# Mutations in a minibinder against a DUF3833 protein

The target is a DUF3833 domain-containing protein from Alphaproteobacteria.

Target sequence: MKNIIYLFIFLLINACSNMKLEDYKDKKPILKLEEYFNGKTIARGVFEDRFGNIKKSFKVFIDGSWDGKYLILKEDFIYDDGTKDYREWKLTKDQNNPNHYSGYADGVIGTASGSVSGNAFNWKYGFKLKVGNSTLNVKFDDWMFLQEDGYLINIAKVKKFGITLGRVILFFEKK

Starting binder sequence: DDEDDDESEEELEERTDALGAAVLRYYIERGEVTGETSAEFFTEQEDKIIEAAENGIDTVEDFKAAQ

The predicted pose of the binder on its target:
């Protein structure tokens, strides 16, 4: 009994470490955004607020194209209340670091950027989030983990002043 | 018009984030923010916190007193 308890406590302490891209460098399958998102994908997901409530659910239909320089992601959102939205990302790879991407979409503050490592991708950007008739400037800390069979898990923290306001959780399926 | 004590935009952002985190945590921990009202609450506080930090306010008490 006592030995099992000590082992469990030790494992819990180690599990509280922050995620780092380097920790995924040997994980498979290897994620390359211009390969995964070239063509059509569908994502389904939710927004969970900081209190654990599911506030929205939605689908995203994504039509991606890679021309050798730019990855264009055309995203059509359908929310559970029937409203729709559109977002278009334009991403490029860094010439000096092919694991690094930068990009932009309407509503992004400055430039979005991030890197791949093994099966993982971390993407960070500021965003003007619409709240009723106003906007809230938030920061996204967005993680993607490629799974086998063309599935991708996406967990993004939405932050303000360093406080997590909620999470976007998405599941992607290549078509 | 800045002369000898220039605060960089990054330094101001850090102070603003520190004040904002303290203010939001204070109201969240007291139960004054709910899941039903949280987005509207955070939106209402954003400009107030930014303005307070720009005016040199750095504590929750001084923030509340300025409201």
């Amino acid at each position: 009994m006592k030995n099992i308890i000590y082992l469990f406590i030790f494992l819990l302490i180690n599990a509280c470490s922050n995620m780092k891209l380097e920790d995924y460098k040997d994980k498979k399958p290897i994620l390359k955004l211009e390969e995964y998102f070239n063509g059509k994908t569908i994502a389904r997901g939710v927004f969970e607020d900081r209190f654990g409530n599911i506030k929205k659910s939605f689908k995203v239909f994504i039509d991606g194209s890679w021309d050798g320089k730019y990855l264009i992601l055309k995203e059509d959102f359908i929310y559970d209340d029937g409203t729709k939205d559109y977002r278009e990302w334009k991403l490029t790879k860094d010439q000096n670091n092919p694991n690094h991407y930068s990009g932009y979409a309407d509503g992004v503050i400055g430039t979005a950027s991030g890197s791949v490592s093994g099966n993982a991708f971390n993407w960070k950007y500021g965003f003007k989030l619409k709240v009723g008739n106003s906007t809230l400037n938030v920061k996204f800390d967005d993680w993607m983990f490629l799974q086998e069979d063309g599935y991708l898990i996406n967990i993004a923290k939405v932050k303000k002043f360093g406080i997590t306001l909620g999470r976007v959780i998405l599941f992607f399926e290549k078509k | 018009d800045d002369e000898d004590d220039d605060e960089s935009e990054e330094e101001l952002e850090e102070r603003t984030d520190a004040l904002g985190a303290a203010v939001l945590r204070y109201y969240i921990e007291r139960g004054e923010v709910t899941g039903e009202t949280s987005a509207e609450f955070f939106t209402e506080q954003e400009d107030k916190i930014i303005e307070a930090a720009e005016n040199g306010i750095d504590t929750v008490e001084d923030f509340k007193a300025a409201q």

All structures and effects described here are computed predictions, and none rests on a binding measurement.

## E3V + T43A

In the binder, loop residue E3 has no steady target contact, while T43 in helix 2 grazes target V131, S134, T135 and L136. What does E3V + T43A do?

The modelled interface improves, and this mutant becomes the parent sequence, the base for further mutations. V3 makes no steady contact, but A43 packs against target V131, as does binder E40. Binder F42 gains target K160 and F161, while helix 1 loses some packing. A smaller residue at 43 may let helix 2 settle closer, though neither mutation is tested alone.

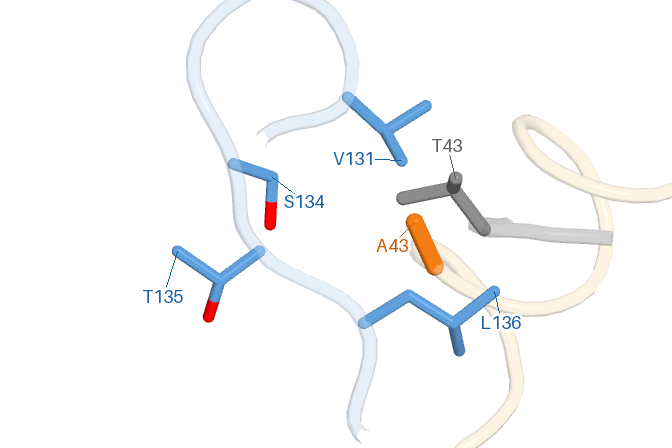
T43A (old side chain gray, new orange) beside target V131, S134, T135 and L136 (blue). In every panel, a dashed line is a polar contact in that particular model; only those that persist from model to model count as bonds in the text.

## T16M + A43N

T16 in helix 1 rests on target F161, and A43 on target V131. How does T16M + A43N fare?

It is expected to be a much weaker binder. No reliable pose emerges, so contacts cannot explain why, although either larger side chain might crowd the interface.

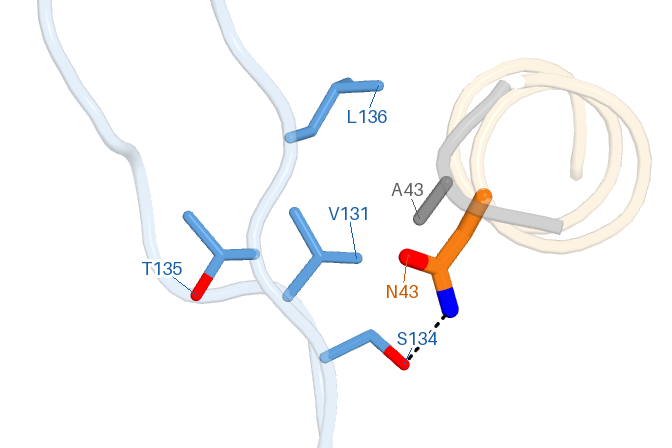
A43N with target V131, S134, T135 and L136.

## E46Y + I49K

In helix 2, E46 lies against target L136 and K160, forms a salt bridge with that lysine and hydrogen-bonds to the target's N137 backbone. I49 touches target F161. What follows from E46Y + I49K?

The modelled interaction gets far weaker, and the binder cannot be placed with confidence. Tyrosine probably disrupts the polar contacts, while lysine brings a charge to a hydrophobic patch.

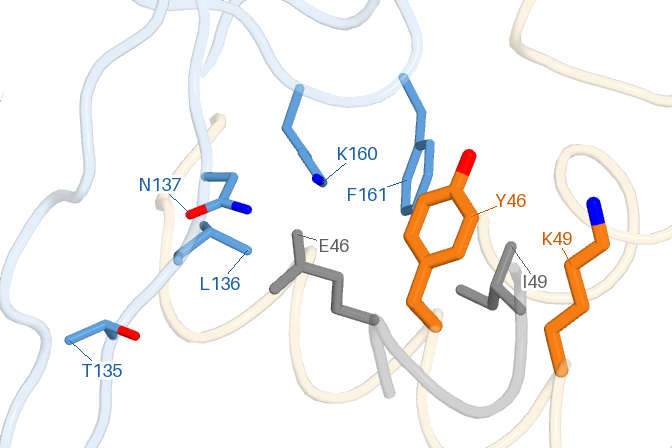
E46Y + I49K overlaid on the parent pose, with target T135, L136, N137, K160 and F161.

## D17E + T34I

D17 in helix 1 leans on target F161, and loop residue T34 brushes target F51. How does D17E + T34I affect binding?

The pair is predicted to weaken binding greatly. E17 still meets target F161, but I34 has no steady contact. Binder I28 gains target R50, while binder E13, T16 and F42 lose target K139, F161 and K160, respectively. The longer E17 may displace helix 1.

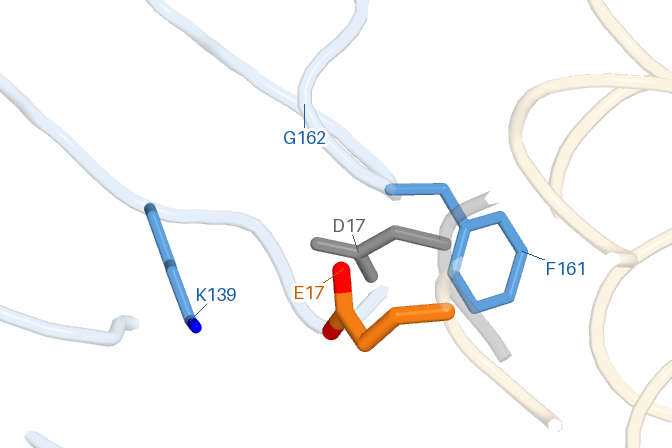
D17E near target K139, F161 and G162.

## E13D + A21L

In helix 1, E13 forms a salt bridge with target K139, and A21 sits against target I163. What happens with E13D + A21L?

The modelled interface deteriorates. The shorter D13 loses the bridge, and although L21 keeps target I163, binder L24 loses it. Lost charge pairing or crowding by leucine could be responsible.

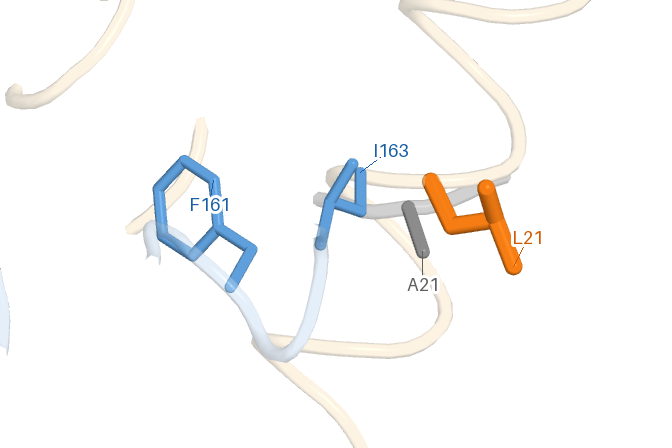
A21L beside target F161 and I163.

## D17V + E46Y

D17 touches target F161, and E46 engages target L136, N137 and K160. Where does D17V + E46Y lead?

It is expected to reduce affinity sharply, and no dependable pose is found. Both mutants carrying Y46 behave this way, which casts suspicion on the bulky ring without clearing V17.

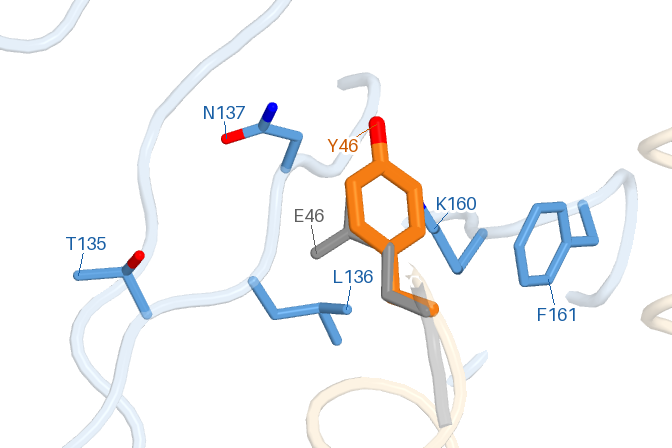
E46Y overlaid on the parent pose, with target T135, L136, N137, K160 and F161.

## G35E + A43V

G35, early in helix 2, skims target R50 and F51, while A43 contacts target V131. What does G35E + A43V change?

Predicted binding stays about the same, and the parent sequence is kept. E35 forms a salt bridge with target R50 and meets target F51, and V43 reaches target V131 and L136. Binder F42 loses target L165, perhaps offsetting these gains.

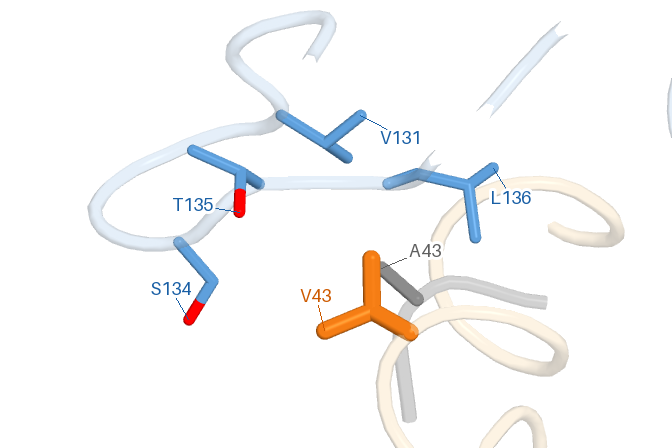
A43V with target V131, S134, T135 and L136.

## A39S + E46L

A39 in helix 2 lightly touches target V131, L136 and L165, and E46 bonds to target N137 and K160. How does A39S + E46L compare?

A far weaker binder is expected, with no trustworthy pose. Leucine's side chain cannot form hydrogen bonds, a plausible cause, though serine may also suit its hydrophobic surroundings poorly.

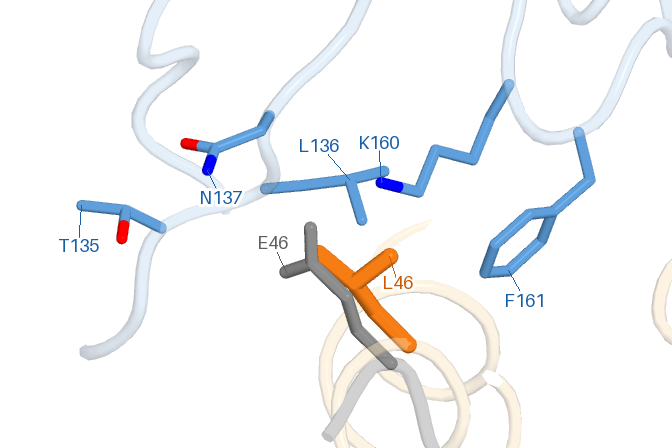
E46L overlaid on the parent pose, with target T135, L136, N137, K160 and F161.

## A43L + I50L

Along helix 2, A43 meets target V131 and I50 meets target F161. What comes of A43L + I50L?

The modelled interface deteriorates severely. L43 spreads across target V131, S134 and L136, but L50 has no steady contact, and binder L24, E40 and F42 lose target I163, V131 and K160, respectively. Leucine at 43 may wedge the surfaces apart.

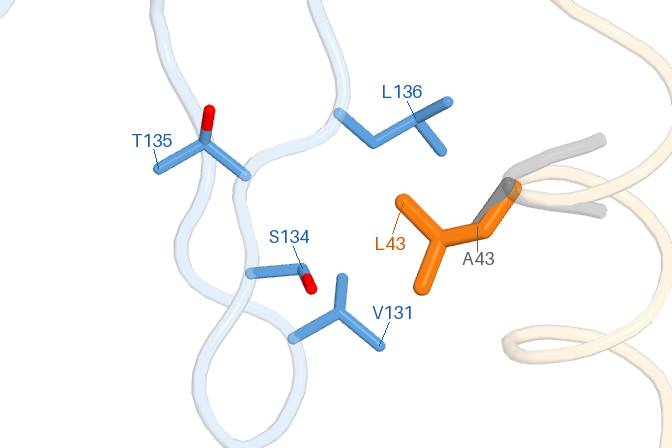
A43L, with the old binder overlaid on the new pose, near target V131, S134, T135 and L136.

## E13D + F42L

E13 pairs with target K139, and F42 in helix 2 nestles among target L136, K160, F161 and L165. What is the effect of E13D + F42L?

Expected affinity is essentially unchanged, so the parent sequence stays. D13 loses the salt bridge, and L42 keeps all those neighbours but target L165. Binder A43 shifts from target V131 to L136, and binder I50 leaves target F161. The bridge thus seems dispensable, pointing to A21L as the likelier problem in E13D + A21L.

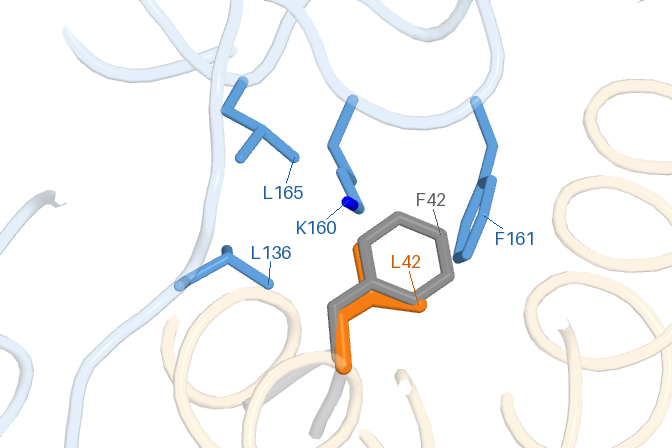
F42L among target L136, K160, F161 and L165.

## E9P + E46Q

E9 in helix 1 has no steady target contact, whereas E46 bonds to the target's N137 backbone and K160. What does E9P + E46Q bring?

It is predicted to strengthen binding and becomes the parent sequence. P9 also lacks steady contact. Q46 hydrogen-bonds to the backbone of target T135 and N137 and to target K160, and packs against target L136 and F161. An amide both donates and accepts hydrogen bonds, which probably suits this exposed strand, though P9 may contribute.

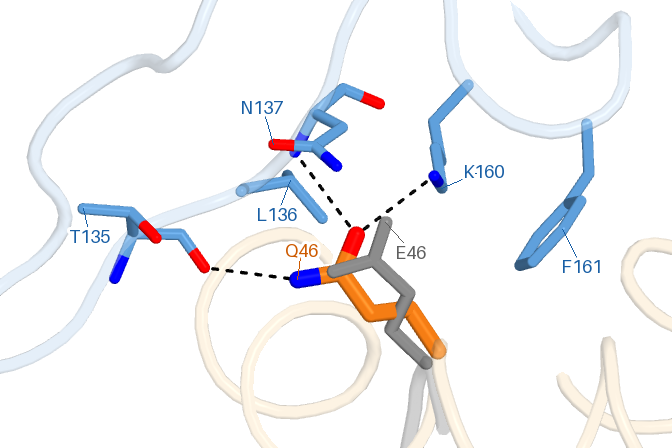
E46Q with target T135, L136, N137, K160 and F161.

## G35D + S38T

G35 grazes target R50 and F51, and S38, a turn along helix 2, brushes that same arginine. How does G35D + S38T fare?

The modelled interaction gets stronger, and both mutations join the parent sequence. D35 rests against target F51, while T38 just reaches target L165. Aspartate might also stabilize the start of the helix, but the mutations' shares cannot be separated.

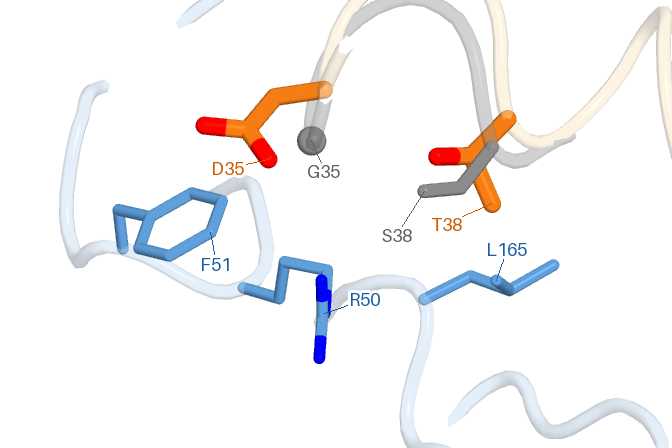
G35D + S38T near target R50, F51 and L165.

## G20V + D35G

G20 in helix 1 makes glancing contact with target F161, and D35 lies on target F51. What results from G20V + D35G?

Binding is predicted to weaken drastically, and the pose becomes uncertain. Earlier parent sequences tolerate G35, so V20 is the likelier culprit, perhaps taking space that target F161 needs.

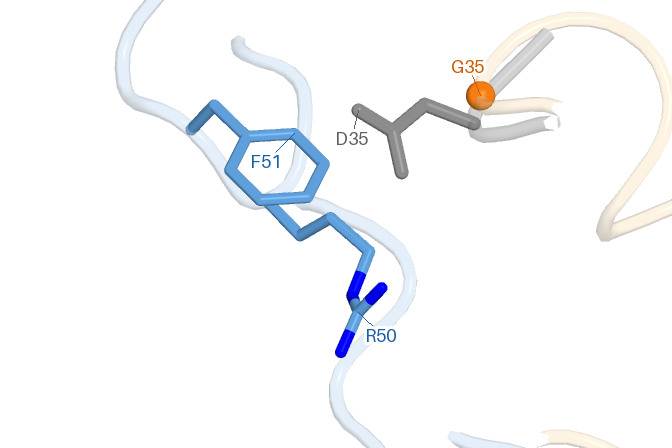
D35G overlaid on the parent pose, with target R50 and F51.

## D17M + T38F

D17 contacts target F161, and T38 skims target L165. What happens with D17M + T38F?

This mutant is expected to be a much weaker binder. M17 retains target F161 and F38 packs against target R50 and L165, but binder F42 loses target L136 and L165. The new ring may compete with F42 for room, and M17 could also be costly.

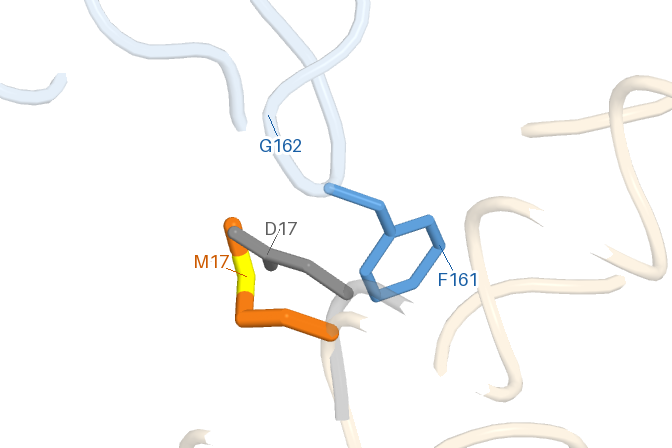
D17M beside target F161 and G162.

## E40K + I49L

In helix 2, E40 leans on target V131 and I49 on target F161. Does E40K + I49L alter binding?

The modelled interaction holds roughly level, and the parent sequence is retained. K40 only grazes target V131, while L49 keeps target F161, suggesting that a similar hydrophobic side chain suffices at 49.

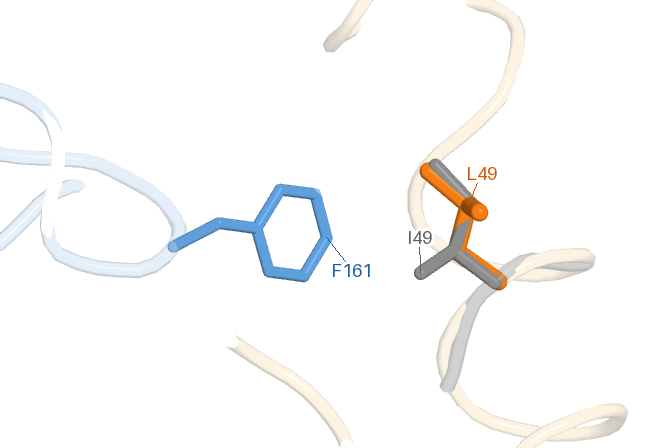
I49L next to target F161.

## E13S + A43L

E13 forms its salt bridge with target K139, and A43 now only brushes target V131, S134, T135 and L136. How does E13S + A43L compare?

The pair is expected to reduce affinity greatly. S13 hydrogen-bonds to target K139, L43 presses on target V131 and L136, and binder Q46 adds packing with target K160. However, binder A39 loses target V131 and binder F42 loses target L136. Both L43 mutants shed neighbouring contacts, suggesting that leucine is too large here.

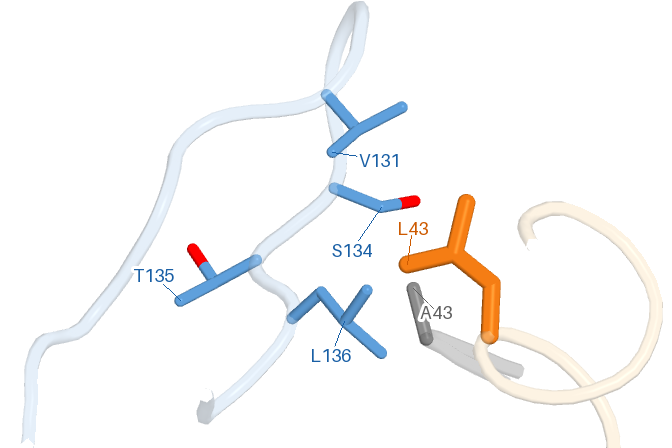
A43L with target V131, S134, T135 and L136.

## What this target wants from a binder

The best design carries E3V + E9P + G35D + S38T + T43A + E46Q and is expected to be a far stronger binder than the start.

Final binder sequence: DDVDDDESPEELEERTDALGAAVLRYYIERGEVTDETTAEFFAEQQDKIIEAAENGIDTVEDFKAAQ

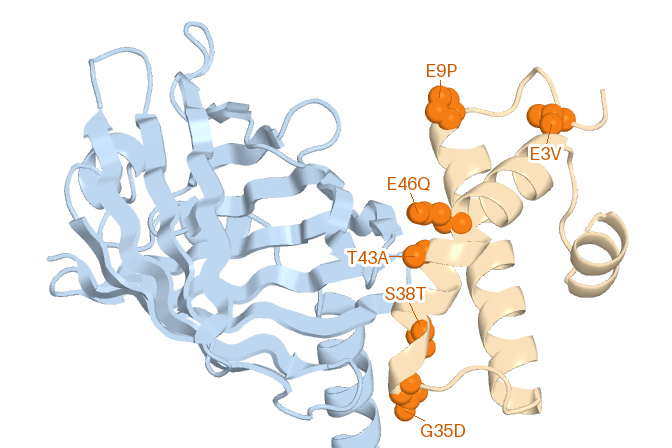
The final complex, with the target pale blue, the binder pale orange and side chains that differ from the start as orange spheres.

The predictions favor a binder that surrounds target F161 with T16, D17, F42, Q46, I49 and I50. Binder F42 also spans target L136, K160, I163 and L165, while binder A21 meets target I163 and binder A39 and E40 cover target V131. Positions 42 and 49 suit hydrophobic side chains, including leucine, and position 46 suits a hydrogen-bonding one, preferably glutamine. D35 with T38 is favored near target F51 and L165, whereas binder E13's salt bridge appears optional.

Because the mutations come in pairs, these preferences are inferences. The predictions favor keeping D17 and small residues at 20, 21 and 43, although valine is tolerated at 43 alongside E35. They argue against tyrosine or leucine at 46, leucine or asparagine at 43, and possibly lysine at 49 or phenylalanine at 38. Added bulk is disfavored when its new contacts come at the expense of the packing around it.